Side-chain changes in a nanobody against a YchF/TatD family DNA exonuclease

A loop tryptophan, with a tyrosine next to it, marks this site on a YchF/TatD family DNA exonuclease: all three CDRs of the starting nanobody rest against it. Every structure here is a model, and every effect on binding is a computed estimate that no experiment has checked.

Target sequence: MIDVHCHLEQEDYDKDRDEVIEKCKKELKAVITSCAHPKDFELTMRMVENHKNFVFASCGIHPEYIKEISEKAKDNFLELITENKEKIAAIGETGLDYWYTKEVEWREKQKQLFIQLIEVAKELNKPLIIHCRDAFEDTIKILEHEDAKQVMLHMWGGHKFLKRVLENEYYISMNTIILRSKSYRKVVRDCPLDRLMLETDAPWLAPKKLIERVETRNDPTSIKVVAEKMADIKKISFEEIWNKCGENAVNFFKLPI

Starting nanobody: QVQLQESGGGLVQPGGSLRLSCAASGFTVSRYDMSWVRQAPGEGREWVSVISARSGFTYYVDSVKGRFTIARDNVKNTLYLLMDSLKSDDTAVYYCAKYYMGVPDDEFVYWGQGTQVTVSS

The two are predicted to dock like this:
């Protein structure tokens, strides 16, 4: 099983990051950690190097950083991604976030950044990991207009767009949100298994643990809970979910494992 | 087991200032999108401000930009709303809200009891 989207770079792991990764190795075949800001790139590359064939990287700029990233910092980072393409499995996290960003001018800057990262992915022949929040239609329109081919929509809740997603041959990854949200469960129900992958979005979205009675830090080992719930939703065995989603991830990201 | 307790409301003159506090237990405030939401008499709830779990960036509705500041203290596990240049239109019950990250559905929002802010002319 593979966690296709987590954030091991987050400060939540600063005290025990390597211990968490070693724990994950006992239960998972691989994790794809998403560097969402240039500030984390060095840490991301160290994790990949120190955990070869287990930690894989996605590199991009999350849209909520749009007001903070200078044009120079962006350009330097896109060059750094290109120079290190052999160490990078995907481009992302990238996309649109209209829940935080309300201003038209900043939404347009998000769109421009998104388009640039799509172009980098196409130039490098790398798959995309897409963020979308309150921006379903604009996200799909941009992906279609830019002729993006290798697309995974991380935590996609846009059920009414599912037909277009499938017609474009995009993939969807899901996390523990399906334990809580009917709309996300409907996406899983209606999306073909050969287009689904599993993720955690760790350190966030921890499944509630009865013994601890508090919401705690998530890590990639919670992916088993996601697979169990997906099996219940799809009315198929846990083993089928576990194996098929893993195969989808290896094939989509071209992982050498 | 999630608990949110607002305080710091009260009666204030136009142009005055208040600091609202939201003490949280049962979760770590920095791991969730946290928000202030207000409800004026006879109106629906209006989000006022949010602080992002990922970035710590802050966002505001246009009517309060430049006057209100959302902040969190991760040591005290407490969310704040610093309110300056208060207007009569700011009169409302103010709620602290915890969002399940990435999910805008009301069933995944945990609310406090609210604190009354009254700006008298």
């Amino acid at each position: 099983m593979i966690d296709v989207h987590c954030h091991l770079e987050q400060e939540d792991y600063d005290k025990d990051r390597d211990e968490v990764i070693e724990k994950c190795k006992k239960e998972l075949k691989a994790v794809i950690t998403s560097c969402a800001h240039p500030k984390d790139f060095e840490l991301t590359m160290r994790m990949v190097e120190n955990h070869k064939n287990f930690v894989f990287a996605s590199c991009g700029i999350h849209p909520e950083y749009i007001k903070e990233i200078s044009e120079k910092a962006k350009d330097n980072f896109l060059e750094l991604i290109t120079e290190n393409k052999e160490k990078i499995a995907a481009i992302g996290e990238t996309g649109l976030d209209y829940w935080y960003t309300k201003e038209v001018e900043w939404r347009e800057k998000q769109k421009q950044l998104f388009i640039q990262l799509i172009e980098v992915a196409k130039e490098l022949n790398k798959p995309l990991i897409i963020h979308c929040r309150d921006a379903f239609e604009d996200t799909i329109k941009i992906l279609e207009h830019e002729d993006a081919k290798q697309v995974m929509l991380h935590m996609w809740g846009g059920h009414k767009f599912l037909k277009r997603v499938l017609e474009n041959e995009y993939y969807i990854s899901m996390n523990t949100i399906i334990l809580r949200s009917k709309s996300y469960r409907k996406v899983v129900r209606d999306c073909p298994l050969d287009r689904l992958m599993l993720e955690t979005d760790a350190p966030w979205l921890a499944p509630k643990k009865l013994i601890e009675r508090v919401e705690t830090r998530n890590d990639p080992t919670s992916i088993k809970v996601v697979a169990e719930k997906m099996a219940d939703i799809k009315k198929i065995s846990f083993e089928e979910i576990w194996n098929k989603c893993g195969e989808n991830a290896v094939n989509f990201f071209k992982l050498p494992i | 087991q999630v608990q949110l307790q607002e305080s710091g409301g009260g009666l204030v003159q136009p142009g005055g200032s208040l600091r609202l506090s939201c003490a949280a237990s049962g979760f770590t405030v920095s791991r969730y999108d946290m928000s202030w939401v207000r409800q004026a008499p006879g109106e629906g709830r209006e989000w006022v401000s949010v602080i992002s779990a990922r970035s710590g960036f802050t966002y505001y509705v246009d009517s309060v930009k430049g006057r209100f500041t959302i902040a969190r203290d991760n040591v005290k596990n407490t969310l704040y709303l610093l309110m300056d240049s208060l207007k009569s239109d700011d009169t409302a019950v103010y709620y602290c809200a915890k969002y399940y990250m990435g999910v805008p559905d009301d069933e995944f929002v945990y609310w406090g009891q609210g604190t009354q802010v009254t700006v008298s002319s």

The tryptophan is target W99, and its neighbor is target Y100 (the binder has a Y100 of its own). In the starting model, CDR1 lies by target D12, E215 and R217. CDR2 covers target H62, E64 and Y65, while CDR3 reaches target I177, R180 and W204. All changes are made in the binder.

Mutant 1. K98P is predicted to diminish binding sharply relative to the starting design. Binder K98, at the base of CDR3, forms a salt bridge with target E215, and with proline there the model finds no reliable placement for the nanobody. Proline removes the charge and restricts the backbone, so either the lost pairing or a distorted loop could be responsible.

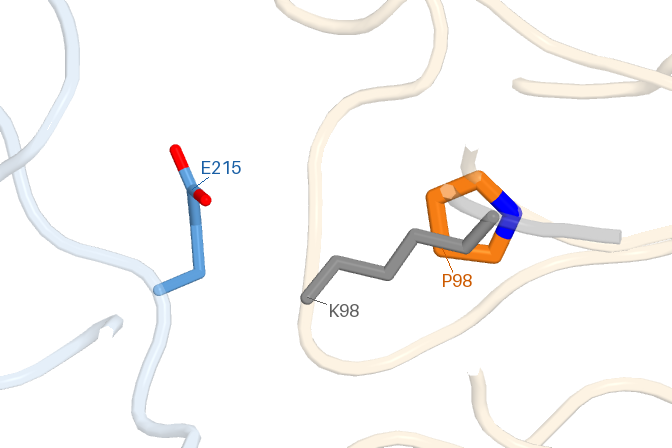
K98P beside target E215, with the old side chain in gray, the new one in orange and target residues in blue. These views use one predicted model apiece and draw its polar contacts as dashes; the description keeps to bonds found in a majority of the models.

Mutant 2. With S55H, predicted affinity is far lower. Binder S55 in CDR2 sits against target E64 and Y65, whereas the mutant's pose is too uncertain to assign contacts. A plausible reading is that an imidazole ring needs more room than this target helix leaves.

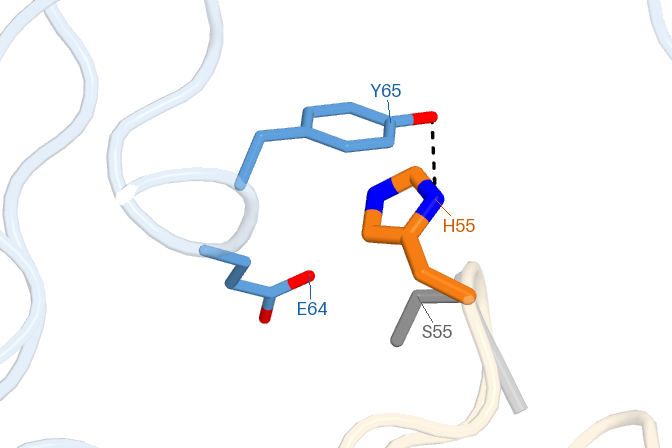
S55H with target E64 and Y65.

Mutant 3. R54N/F57Y, both in CDR2, is computed to be strongly unfavorable. Binder R54 forms salt bridges with target E64 and E93, hydrogen-bonds to H62, and lies against Y65 and W204. Binder F57 rests on target Y65 and E68. No dependable complex emerges for the mutant. Asparagine lacks both the reach and the charge of arginine, which makes it the likelier cause, though the changes are not separated. The starting design stays in place.

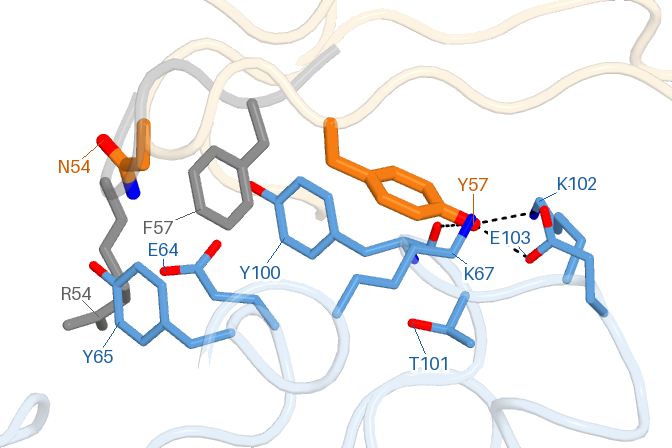
R54N/F57Y with target E64, Y65, K67 and the stretch from Y100 to E103.

Mutant 4. Predicted affinity increases with S30K. Binder S30 in CDR1 has no lasting contact with the target, while the longer, positively charged lysine forms a salt bridge with target E11. Binder R31 already pairs with target D12, so adjacent bases now meet adjacent acids, which probably explains the gain. S30K is carried forward in the best design so far.

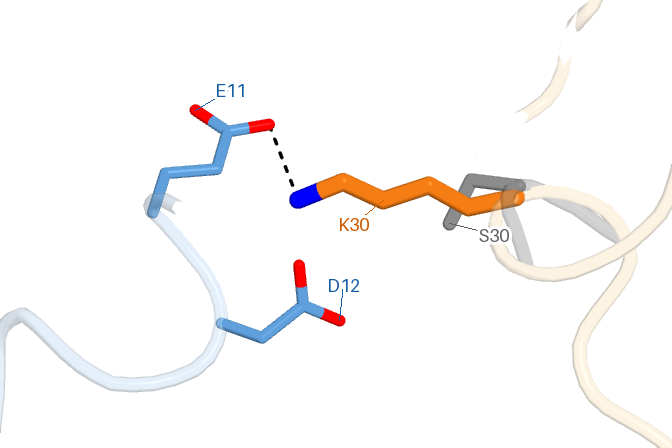
S30K with target E11 and D12.

Mutant 5. For F27Y/S55I, the predicted effect is strongly negative. In CDR1, the new Y27 leans on target E215, where F27 has no steady partner in the preceding model. In CDR2, I55 still touches target E64 and Y65 but cannot make serine's hydrogen bond to E64. Nearby, binder S52 loses its hydrogen bond to target Y100, and binder F57 leaves target Y65. Together with S55H, this suggests that position 55 tolerates little bulk, although F27Y may contribute.

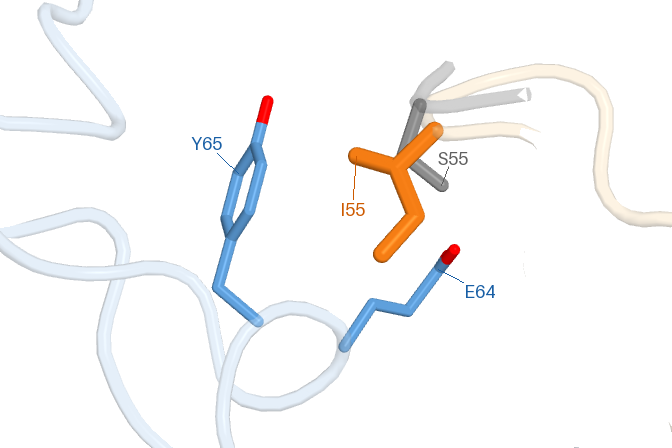
S55I with target E64 and Y65.

Mutant 6. F57N leaves predicted affinity essentially unchanged. The CDR2 phenyl ring lying on target Y65 and E68 gives way to an amide that hydrogen-bonds to E68. The polar contact may offset the lost packing, and an aromatic ring appears dispensable here. The change is not kept.

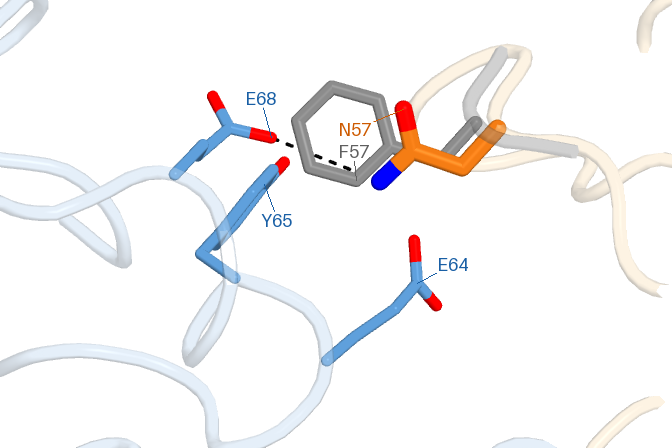
F57N with target E64, Y65 and E68.

Mutant 7. Predicted affinity decreases with G26Q/G102R. Binder G26 in CDR1 makes no stable contact in the best design so far, and glutamine only grazes target R213 and V214. Binder G102 in CDR3 brushes target R133, and arginine comes loosely near H62, R133, D201 and W204 without forming a salt bridge. Both changes may sacrifice glycine's backbone freedom for little return, but their shares are unknown.

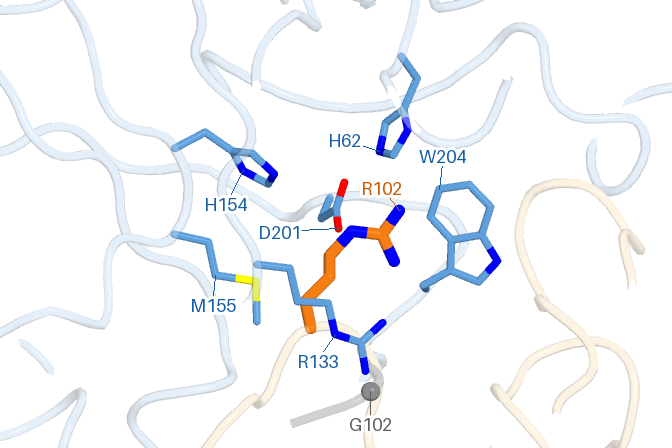
G102R, with the old binder laid onto the new pose, among target H62, R133, H154, M155, D201 and W204.

Mutant 8. The predicted effect of E107A is neutral. Binder E107 in CDR3 only skims target R180 at this stage, and alanine has no persistent contact. Elsewhere, binder R31 comes close to the like-charged target R217. The glutamate seems to contribute little in this design, but its removal brings no advantage and E107 stays.

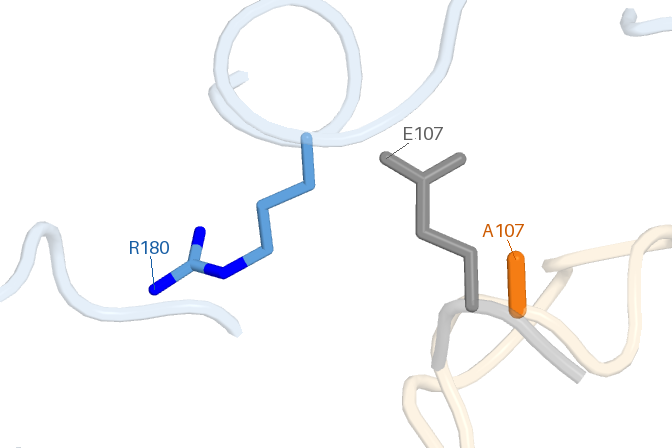
E107A with target R180.

Mutant 9. F57L/F108L is predicted to boost binding. In CDR2, L57 keeps the contact with target Y65 and lets go of E68 in this model. In CDR3, L108 stays against target R180 and lets go of S181. Meanwhile, the backbones of binder Y100 and V103 gain hydrogen bonds to target R133. The smaller hydrophobic side chains may let CDR3 settle more closely, though neither can be credited alone. Both join S30K in the best design so far.

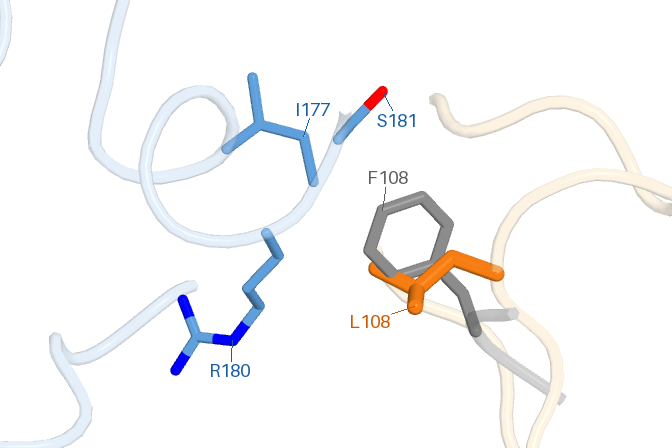
F108L with target I177, R180 and S181.

Mutant 10. With D105G, predicted affinity is higher. Binder D105 in CDR3 touches and hydrogen-bonds to target W99, but it also holds a negative charge near target D134. Glycine removes that charge, and its backbone hydrogen-bonds to both W99 and D134. Relief of repulsion and a closer backbone approach are the likely reasons. D105G is carried forward.

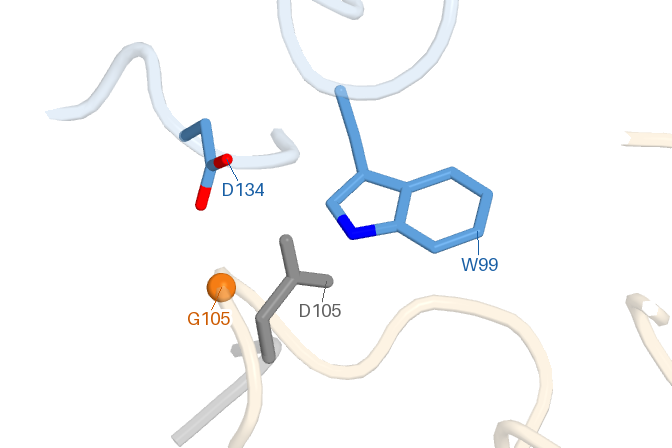
D105G with target W99 and D134.

Mutant 11. Y99G is computed to be unfavorable. The ring of binder Y99 in CDR3 lies against target W99, and glycine offers nothing in its place. Binder D33 also loses its packing on that tryptophan, G105 its hydrogen bond to it, and binder Y100 its backbone bond to target R133. New contacts, including one from the G102 backbone to target Y184, apparently do not compensate. The tyrosine may help organize the binder around target W99.

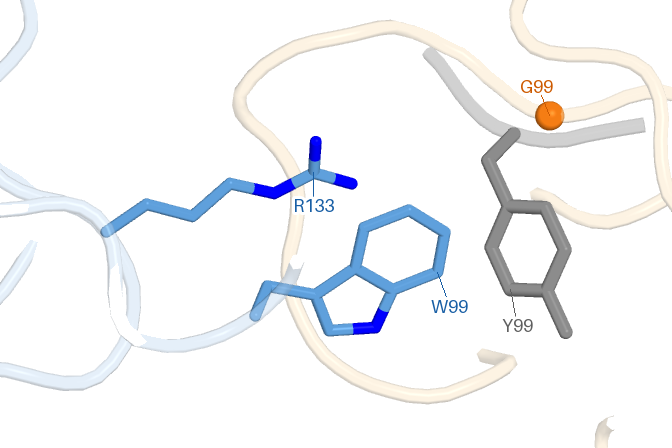
Y99G with target W99 and R133.

Mutant 12. Predicted affinity decreases steeply with Y100V/G105E, both in CDR3. Binder Y100 rests on target R180 and L205, hydrogen-bonds to R180 and holds R133 through its backbone, while the shorter valine hardly reaches them. Binder E105 bonds to target S181 and S183, in place of glycine's links to W99 and D134. Hydrogen bonds from binder R54 to target H62 and from V103 to target R133 also disappear. The loop appears to rearrange, and either change could drive that.

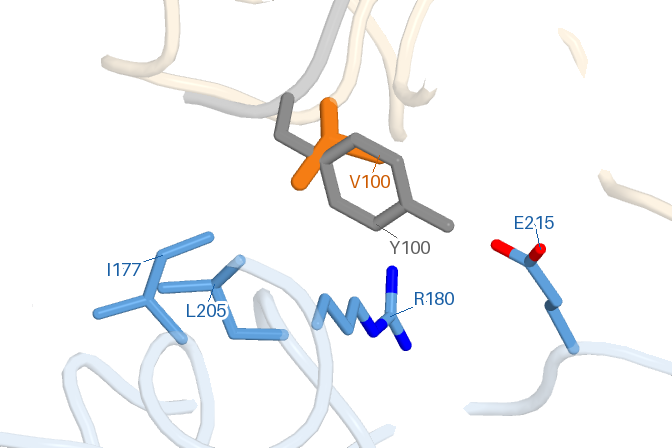
Binder Y100V with target I177, R180, L205 and E215.

Mutant 13. Y32R is predicted to diminish binding greatly. Binder Y32 in CDR1 has no consistent contact in the best design so far, and arginine gains a salt bridge with target E215. However, binder R54 comes off target Y65, and the backbones of V103 and G105 lose their bonds to target R133 and W99, respectively. The tyrosine may support the neighboring loops, so that a new charge pair comes at a greater cost elsewhere.

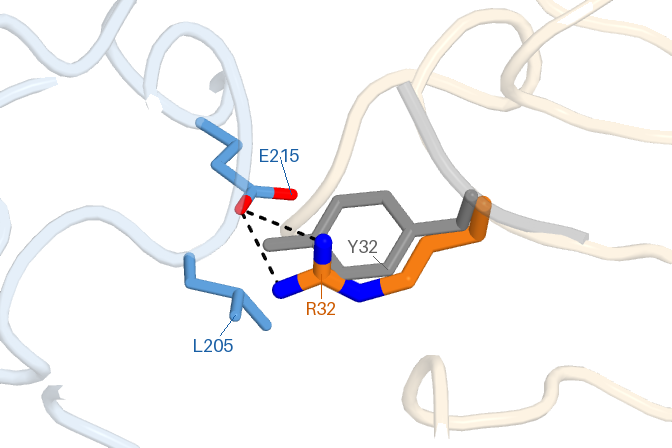
Y32R with target L205 and E215.

Mutant 14. With F27M, predicted affinity is about the same. Binder F27 in CDR1 now rests against target E215, while methionine makes only glancing contact with V214. That packing seems to matter little, and the design keeps F27.

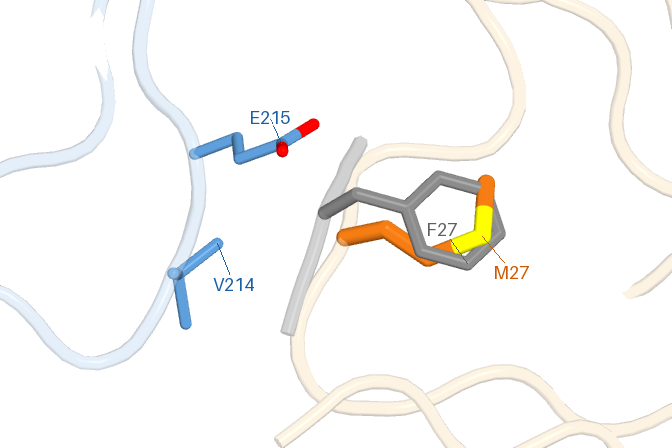
F27M with target V214 and E215.

Mutant 15. The predicted effect of Y99F is large and negative. This CDR3 change removes only a hydroxyl, yet the ring goes from lying on target W99 to scarcely meeting W99 and R133. Binder D33 loses its packing on target Y100, S52 its hydrogen bond to the same residue, and binder Y100 its backbone bond to target R133. The hydroxyl has no modeled hydrogen bond to the target, so it may position the ring from within the binder. The contacts do not explain why phenylalanine fares worse than glycine.

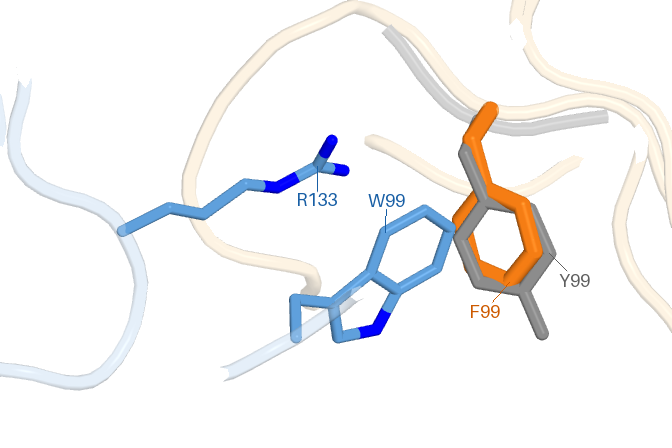
Y99F with target W99 and R133.

Mutant 16. R54H/G105Y gives much lower predicted affinity. In CDR2, H54 still touches target H62, E64 and W204 and hydrogen-bonds to E64. Being shorter and mostly neutral, it lacks arginine's salt bridges with target E64 and E93 and its hydrogen bonds to H7 and H62. In CDR3, Y105 merely brushes target F136, and glycine's backbone bonds to W99 and D134 are gone. Either loss could account for the result.

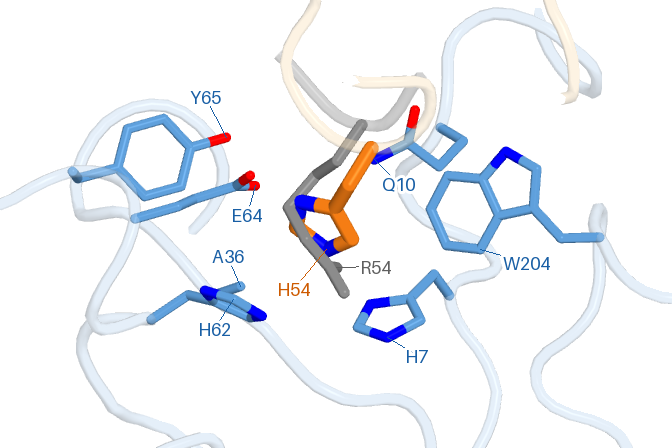
R54H among target H7, H62, E64, Y65 and W204.

Mutant 17. V103S/L108F, both in CDR3, is computed to be highly unfavorable. Binder V103 sits against target I177 and bonds to R133 through its backbone, whereas serine only approaches R133 and Y184. Binder F108 meets the same residues that L108 now does, target I177, R180 and S181. Binder G105 loses its bonds to target W99 and D134, and E107 its bond to S183. Less hydrophobic surface at 103, more bulk at 108, or both may displace the loop between them.

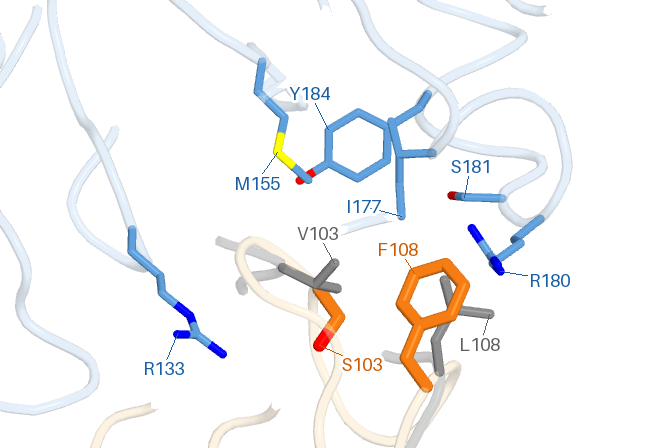
V103S/L108F with target R133, M155, I177, R180, S181 and Y184.

The best design overall is mutant 10, which carries S30K/F57L/D105G/F108L. Its predicted affinity is far higher than that of the start, and its interface is modeled with confidence.

Final nanobody: QVQLQESGGGLVQPGGSLRLSCAASGFTVKRYDMSWVRQAPGEGREWVSVISARSGLTYYVDSVKGRFTIARDNVKNTLYLLMDSLKSDDTAVYYCAKYYMGVPGDELVYWGQGTQVTVSS

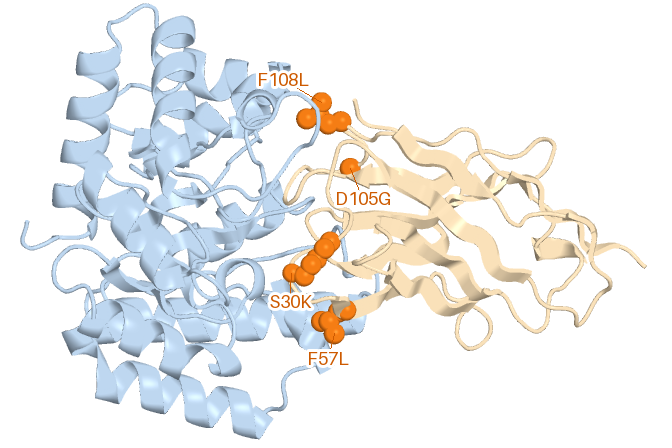
The whole final complex, with the target in pale blue, the binder in pale orange and the side chains that differ from the start as orange spheres.

Against this target, the predictions favor long, positively charged side chains at the acidic spots: binder R54 reaching target E64 and E93, K30 and R31 facing E11 and D12, and lysine over proline at 98. Around target W99 and Y100, the models place binder D33, V50, S52 and Y59, none of which is varied here. They favor tyrosine at binder 99, hydroxyl included.

Along CDR3, the predictions favor a backbone that can hydrogen-bond to target W99, R133 and D134, with glycine at 105. Binder Y100, V103 and L108 supply hydrophobic cover for the patch around target I177, R180 and L205, though the evidence for each comes from paired changes. In CDR2, a small serine suits position 55, while 57 is more tolerant and ends as leucine. The models argue against bulk at binder 55, an acid beside target D134, a shorter side chain at binder 54, and arginine at 32, whose new salt bridge comes with lost contacts in CDR2 and CDR3.